Student: A tryptophan in a loop, next to a proline, marks this site on a cyclophilin-like domain-containing protein from Pseudomonadota.

The target sequence is MRIRITTTDQVFTAVLEDSETARDFASLLPIEVTLDDYNSTEKVADLPRRLSTAGAPDGADPVVGDIAYFAPWGNLAIYYRDFAWSRGLVRLGRLEGDASSLAAVEAGRARIEIIPED

The starting design, a 74-residue minibinder, is SNVREAFEEVLEYAKDLPPEDKREIMGRFFGGMFVKLRRLIKESEDEEERQKYIEEAKELRRLMMEWIKENKNQ

Predicted structure:
């Protein structure tokens, strides 16, 4: 399943994993969120509700381009730099293309939506 | 307040974890929530709403200082 993330300045596409948490995330779409920059490693956004983490590992080791859910807070996280293994982090999918350009995206509104398949 | 409720939910998630994991999770919560509140204060055009967020930021600071004190040597 492919999604589109439209920010003020750029449009990103991503592929979601085939997992319970990723399917639950997809069930929210389309949504509008506000991205904030956290720790110079990721953009974060609140979600309208918590996601199911049934069957998810205890944590994940994010790399550039990963889209993840941080279960303790219940937020979306999109990485533009690698980060250490984090307890409670659940992968949802990955950005396609050059994810490092996400670093330049200013805090602000973004729309996330499913890209229909033919 | 919404800050206190969020703090208690994250703390409940982390309560039985090793100290290093607990510190990482709580650090991400405090840091992330300060970023969010700073933005909300800047974006608010209603003075009453802005003051609400300022009071939430003060409460978050108080909760953070108390948590650090209680967990200083763990």
């Amino acid at each position: 399943m492919r999604i589109r993330i439209t920010t003020t300045d750029q449009v990103f596409t991503a592929v979601l994993e085939d997992s319970e948490t990723a399917r639950d995330f997809a069930s929210l779409l389309p949504i509008e969120v506000t991205l904030d920059d956290y720790n110079s490693t990721e953009k974060v956004a609140d979600l309208p509700r918590r996601l199911s983490t049934a069957g998810a590992p205890d944590g994940a080791d994010p790399v550039v381009g990963d889209i993840a859910y941080f279960a303790p807070w219940g937020n979306l996280a999109i990485y533009y730099r690698d980060f250490a293994w984090s307890r409670g982090l659940v992968r949802l999918g990955r950005l396609e293309g050059d994810a490092s350009s996400l670093a330049a995206v200013e805090a602000g509104r973004a729309r996330i939506e499913i890209i229909p398949e033919d | 307040s919404n800050v206190r409720e969020a703090f208690e939910e994250v703390l409940e998630y982390a309560k039985d974890l090793p100290p290093e994991d607990k510190r990482e999770i709580m650090g991400r919560f405090f840091g992330g929530m300060f970023v969010k509140l700073r933005r909300l204060i800047k974006e608010s055009e209603d003075e009453e709403e802005r003051q609400k967020y300022i009071e939430e930021a003060k409460e978050l600071r108080r909760l953070m200082m108390e948590w650090i004190k209680e967990n200083k040597n763990q």

How do they meet?

Tutor: The binder's first two helices cover the target loop bearing Pro72 and Trp73, and its second helix extends across nearby strands. All structures and outcomes here are computed rather than measured, so real binding may differ.

Student: Binder Tyr13, in helix 1, rests against target Ala71 and Pro72. How would you describe the impact of Tyr13 to Val on binding?

Tutor: Strongly negative, the prediction says. The mutant has no reliable placement on the target, perhaps because valine is too short to cover that loop.

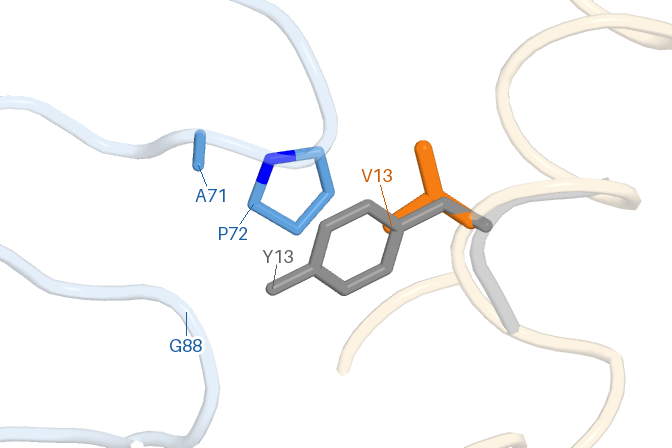
Tyr13 to Val, overlaid on the earlier pose, with the old side chain gray, the new orange, and target Ala71, Pro72 and Gly88 blue. In every panel, a dashed line is a polar contact in that particular model; the text follows the consensus of the predictions, so the two can differ.

Student: Binder Ile25, in helix 2, touches target Phe70 and Pro72. Is Ile25 to Met likely to strengthen binding?

Tutor: No, it is predicted to weaken it greatly, and no dependable pose emerges. Methionine is also hydrophobic, so its longer, more flexible shape may be the trouble.

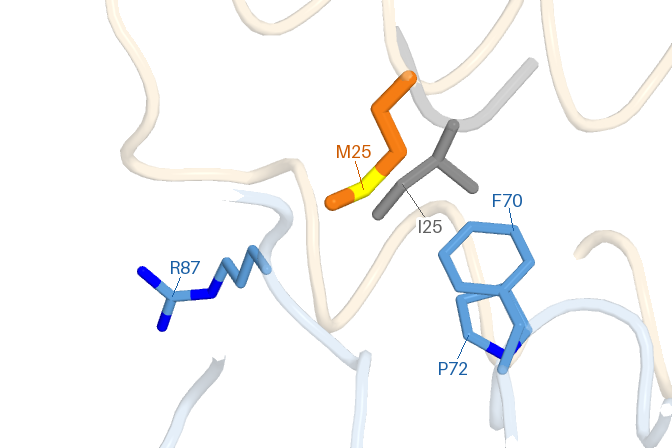
Ile25 to Met beside target Phe70, Pro72 and Arg87.

Student: Binder loop residue Leu17 touches target Arg87. Binder Arg28, in helix 2, lies against target Tyr38 and Phe70, forms a salt bridge with Glu42 and hydrogen bonds to Tyr79. With Leu17 to Lys and Arg28 to Tyr, is binding tightened or loosened?

Tutor: Much loosened, by the look of the prediction, with the pose uncertain. Tyrosine cannot replace the salt bridge, and lysine may repel target Arg87. Either could be responsible.

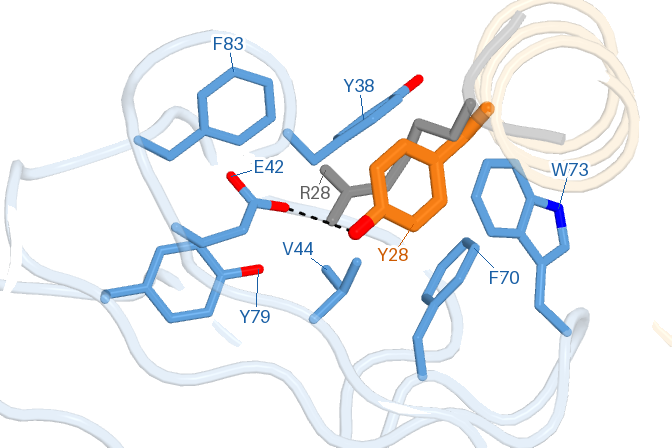
Arg28 to Tyr among target Tyr38, Glu42, Phe70 and Tyr79.

Student: Binder Lys36, in helix 2, forms a salt bridge with target Asp46. How does Lys36 to Tyr compare with the running best in affinity?

Tutor: It is predicted to fall far short. No convincing complex appears, plausibly because neutral tyrosine leaves the aspartate without a charged partner.

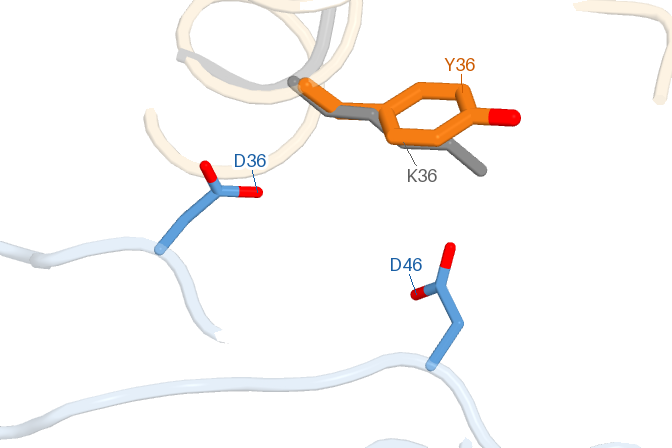
Lys36 to Tyr, overlaid on the earlier pose, near target Asp36 and Asp46.

Student: Is binding diminished by Tyr13 to Phe with Lys36 to Arg, at the binder positions facing target Ala71 and Pro72, and Asp46, respectively?

Tutor: Yes, predicted binding drops sharply, and the placement is unsettled. Both mutations are conservative, but the missing hydroxyl or the bulkier charged group could matter; this pair cannot tell us which.

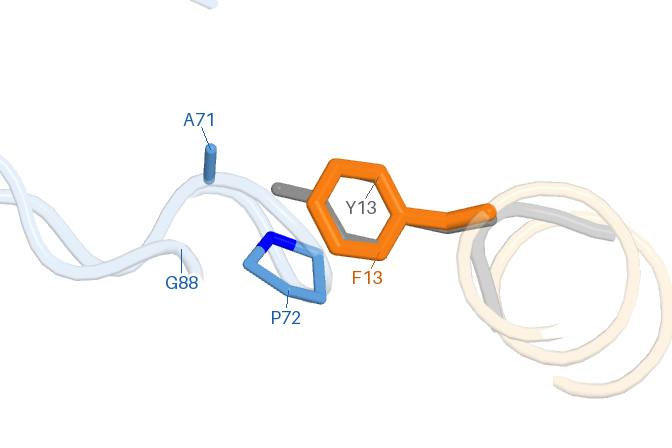
Tyr13 to Phe beside target Ala71, Pro72 and Gly88.

Student: In binder helix 2, Gly31 grazes target Tyr38 and Met33 leans on target Trp73. What is the impact of Gly31 to Asp with Met33 to Leu?

Tutor: Very negative, as modelled, with no trustworthy pose. Aspartate may crowd the tyrosine with a charge, or branched leucine may fit the tryptophan poorly.

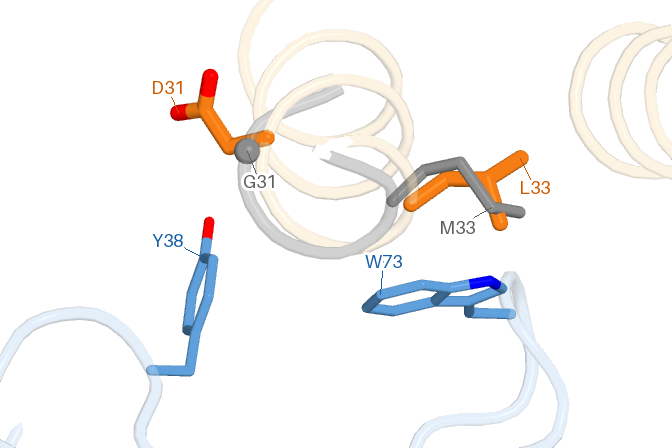
Gly31 to Asp and Met33 to Leu near target Tyr38 and Trp73.

Student: Binder Tyr13 and Ile25 together cover target Phe70, Ala71 and Pro72. Is Tyr13 to Leu with Ile25 to Asp likely to strengthen binding?

Tutor: No, much weaker binding is expected, and the contacts cannot be read reliably. Burying aspartate against a hydrophobic patch is probably costly, though losing the ring may contribute.

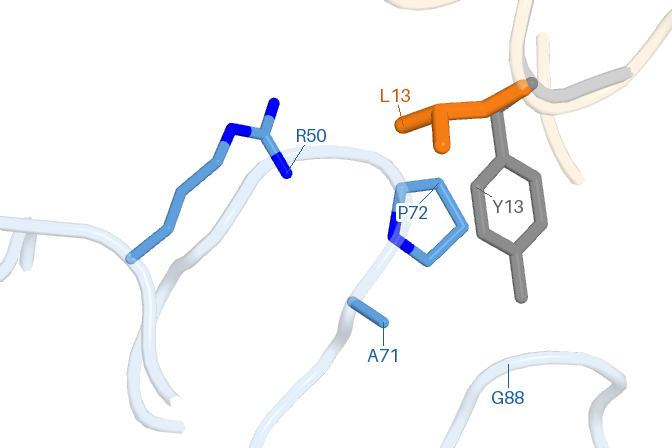
Tyr13 to Leu, overlaid on the earlier pose, near target Arg50, Ala71, Pro72 and Gly88.

Student: In binder helix 2, Phe29 meets target Trp73, while Arg39 touches target Thr34 and forms a salt bridge with Asp36. Do Phe29 to Met and Arg39 to Gln tighten or loosen binding?

Tutor: They loosen it greatly in the prediction, leaving no clear pose. Removing the ring, the charge or both could explain that. The starting design is still the running best.

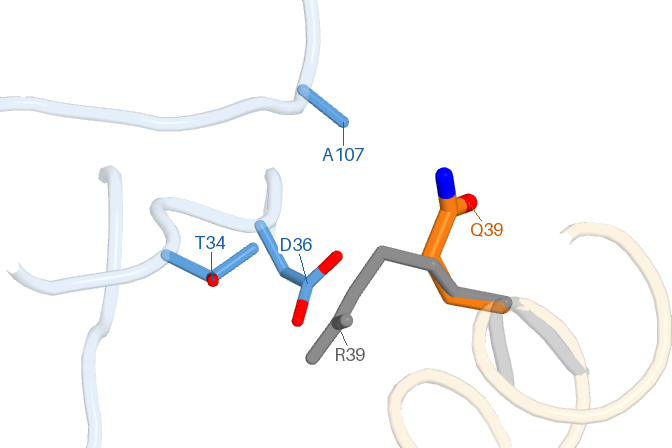
Arg39 to Gln, overlaid on the earlier pose, near target Thr34, Asp36 and Ala107.

Student: Binder Glu24, in helix 2, hydrogen bonds to target Ser86. I would like to know how Glu24 to Gln compares with the running best in affinity.

Tutor: It is predicted to outperform it by far, and becomes the running best. Gln24 lies against target Ser86 and hydrogen bonds to the backbone of Trp85. Unlike a carboxylate, its amide can donate a hydrogen bond, which may suit this loop.

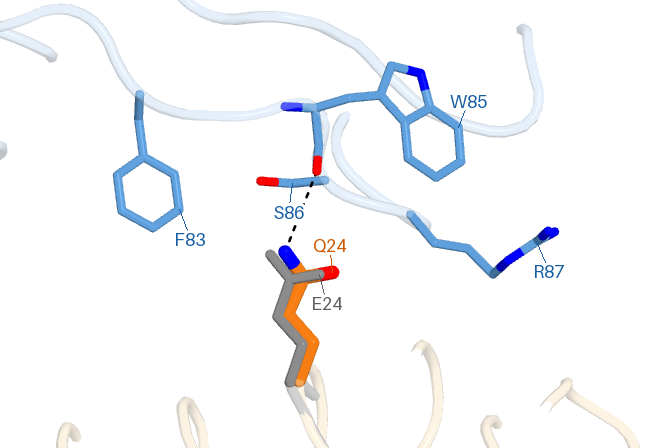
Glu24 to Gln beside target Trp85, Ser86 and Arg87.

Student: With Gln24 kept, is binding diminished by Ile25 to Val, where the binder touches target Phe70 and Pro72?

Tutor: Yes, predicted binding is diminished. Val25 keeps target Pro72 but loses Phe70, and binder Tyr13 loses target Ala71. Binder Gln24 gains a hydrogen bond to the backbone of target Arg87, apparently too little to offset the thinner packing.

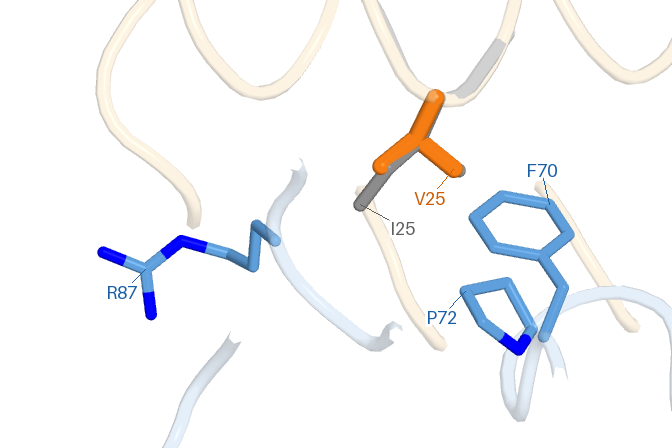
Ile25 to Val beside target Phe70, Pro72 and Arg87.

Student: Binder Tyr13 sits against target Ala71 and Pro72, while binder Met65, in helix 3, has no lasting target contact. How would you describe the impact of Tyr13 to Trp with Met65 to Ile?

Tutor: Positive, as computed, and both are carried forward. Trp13 keeps those contacts and also reaches target Arg87 and Gly88, while Ile65 stays out of the interface. The larger ring is the likelier cause, but no mutant isolates it.

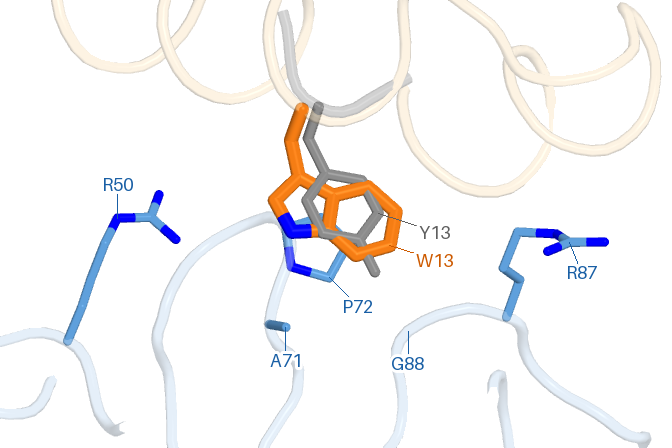
Tyr13 to Trp among target Ala71, Pro72, Arg87 and Gly88.

Student: Binder Ile25 spans target Phe70 and Pro72, and binder Glu55, in helix 3, makes no consistent contact. Is Ile25 to Thr with Glu55 to Asp likely to strengthen binding?

Tutor: No, it is expected to weaken it greatly. Thr25 retains only target Pro72, and Asp55 gains no contact. A smaller, polar residue probably suits this hydrophobic patch badly, although the helix 3 mutation could contribute.

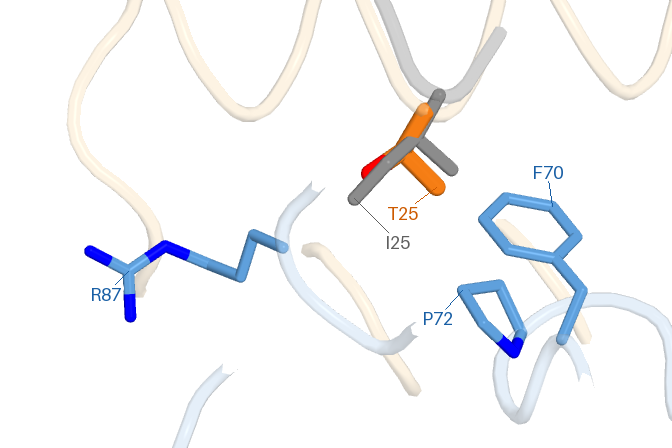
Ile25 to Thr near target Phe70, Pro72 and Arg87.

Student: Binder Ala6, in helix 1, has no regular target partner, and binder Gly32, in helix 2, only brushes target Tyr38 and Trp73. With Ala6 to Gly and Gly32 to Leu, is binding tightened or loosened?

Tutor: Tightened, going by the prediction, so both join the running best. Leu32 nestles against target Tyr38, Val44 and Phe70. Binder Gly6 grazes target Trp73, which binder Val10 now also contacts. Leucine may fill a hydrophobic gap, and glycine may let helix 1 approach, but their shares are unknown.

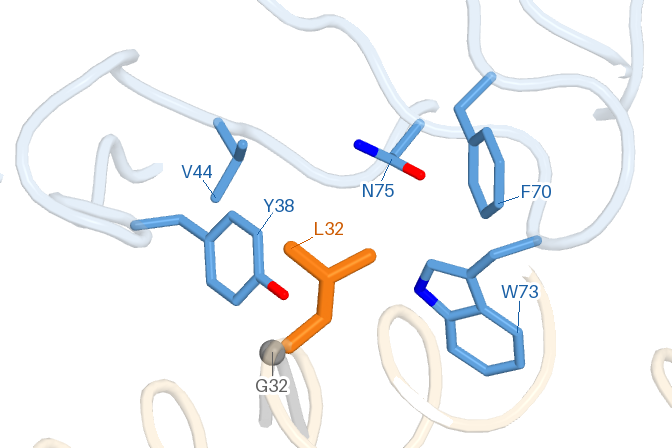
Gly32 to Leu among target Tyr38, Val44, Phe70 and Trp73.

Student: Binder Val10, in helix 1, now touches target Pro72 and Trp73. How does the affinity of the Val10 to Ile mutant compare with the running best?

Tutor: It falls far short in the prediction. Ile10 touches the same residues, so the contacts do not explain it; there may be no room for an extra carbon.

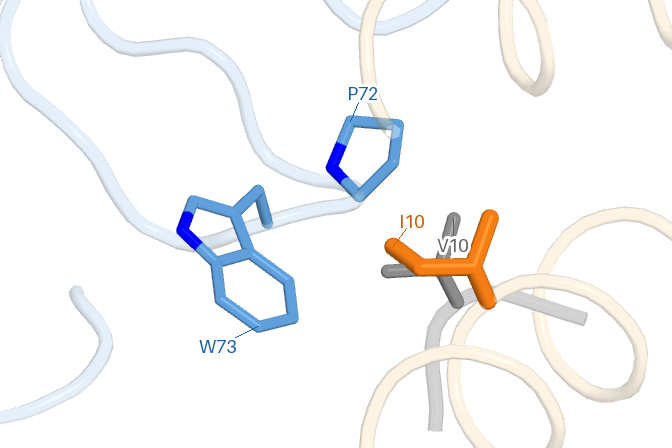
Val10 to Ile beside target Pro72 and Trp73.

Student: In binder helix 2, Asp21 forms a salt bridge with target Arg87, and Phe29 rests on target Trp73. Is binding diminished by Asp21 to Leu with Phe29 to Ile?

Tutor: Yes, severely, as modelled. Leu21 touches target Arg87 without the salt bridge, and Ile29 meets target Phe70, Pro72 and Trp73. Binder Ile25 gains target Arg87, and binder Leu32 gains Trp73. However, binder Val10 loses target Trp73, Trp13 loses Ala71, and Gln24 loses its bond to Trp85. The added packing seemingly cannot repay those losses.

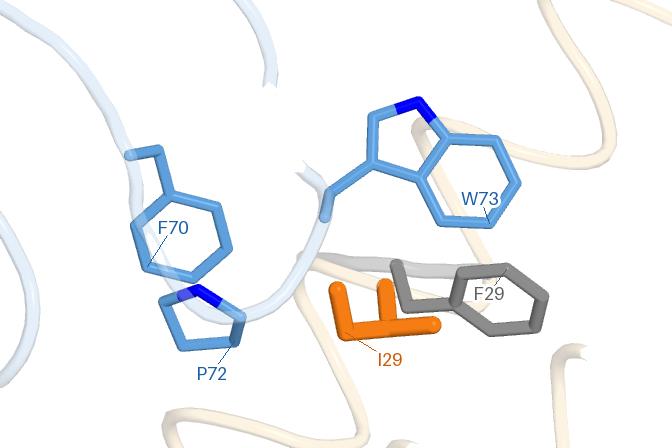
Phe29 to Ile near target Phe70, Pro72 and Trp73.

Student: Binder Ile25 still touches target Phe70 and Pro72. On this running best, is Ile25 to Val likely to strengthen binding?

Tutor: No, it is predicted to be about neutral, so isoleucine stays. Val25 keeps target Pro72 and trades Phe70 for Arg87. Binder Leu32 now covers Phe70 too, which may explain why valine is tolerated this time.

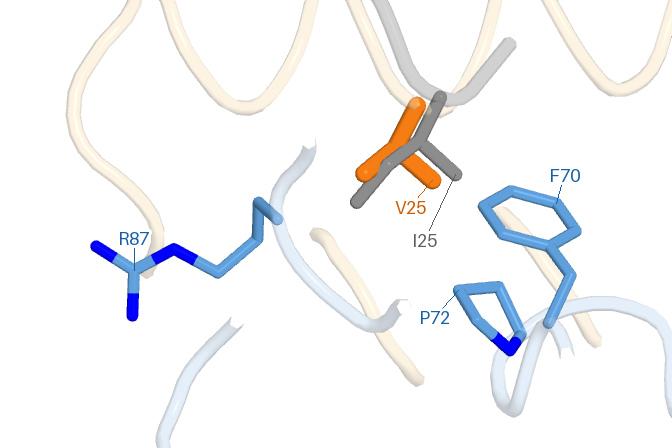
Ile25 to Val with target Phe70, Pro72 and Arg87.

Student: Binder Glu9, in helix 1, forms a salt bridge with target Arg50, and binder Leu17 touches target Arg87. With Glu9 to Arg and Leu17 to Tyr, is binding tightened or loosened?

Tutor: Seemingly neither in the prediction, and the running best stands. Arg9 puts a like charge near target Arg50, while Tyr17 keeps the Arg87 contact. Binder Leu32 gains target Trp73, and binder Ile25 loses Phe70. That salt bridge may matter little, or the tyrosine may compensate.

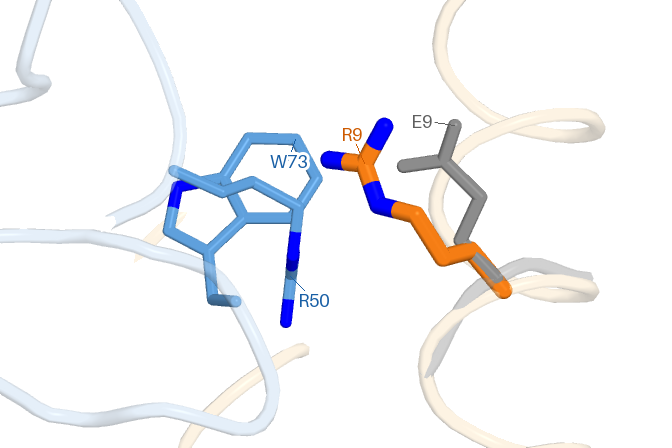
Glu9 to Arg near target Arg50 and Trp73.

Student: Which design comes out best overall?

Tutor: The one carrying Ala6 to Gly, Tyr13 to Trp, Glu24 to Gln, Gly32 to Leu and Met65 to Ile. It is predicted to bind far better than the start, with a confidently modelled interface.

Its sequence is SNVREGFEEVLEWAKDLPPEDKRQIMGRFFGLMFVKLRRLIKESEDEEERQKYIEEAKELRRLMIEWIKENKNQ

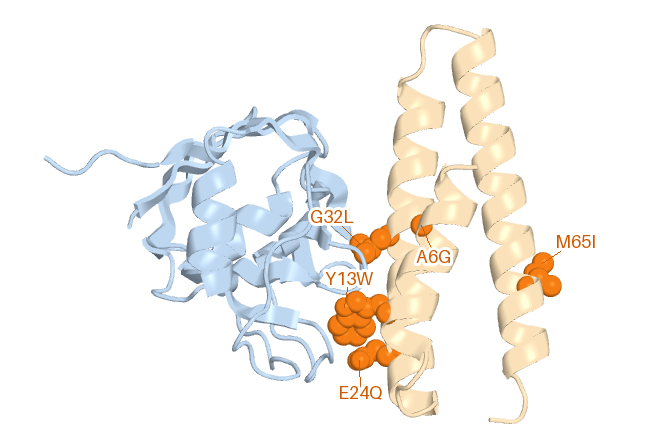
The final complex, with the target pale blue, the binder pale orange and side chains that differ from the start as orange spheres.

Student: What does this target want from a binder?

Tutor: The predictions favor closely fitted hydrophobic cover for target Phe70, Pro72 and Trp73, supplied by the binder's small Val10, branched Ile25, aromatic Phe29 and flexible Met33. They also favor a large ring, tryptophan, at binder position 13 and leucine at 32, though each arrives with a companion mutation. The clearest single gain is the amide of Gln24 beside the backbone of target Trp85.

Around that core, they favor keeping binder Asp21 opposite target Arg87, and binder Arg28, Lys36 and Arg39 opposite target Glu42, Asp46 and Asp36, though only Lys36 is changed alone. The pairing of binder Glu9 with target Arg50 looks more dispensable.

On the binder, they argue against isoleucine at 10, valine at 13, tyrosine at 36, and methionine or, probably, polar residues at 25. Even similar side chains need the appropriate shape, and extra packing is unlikely to help if it costs established polar contacts.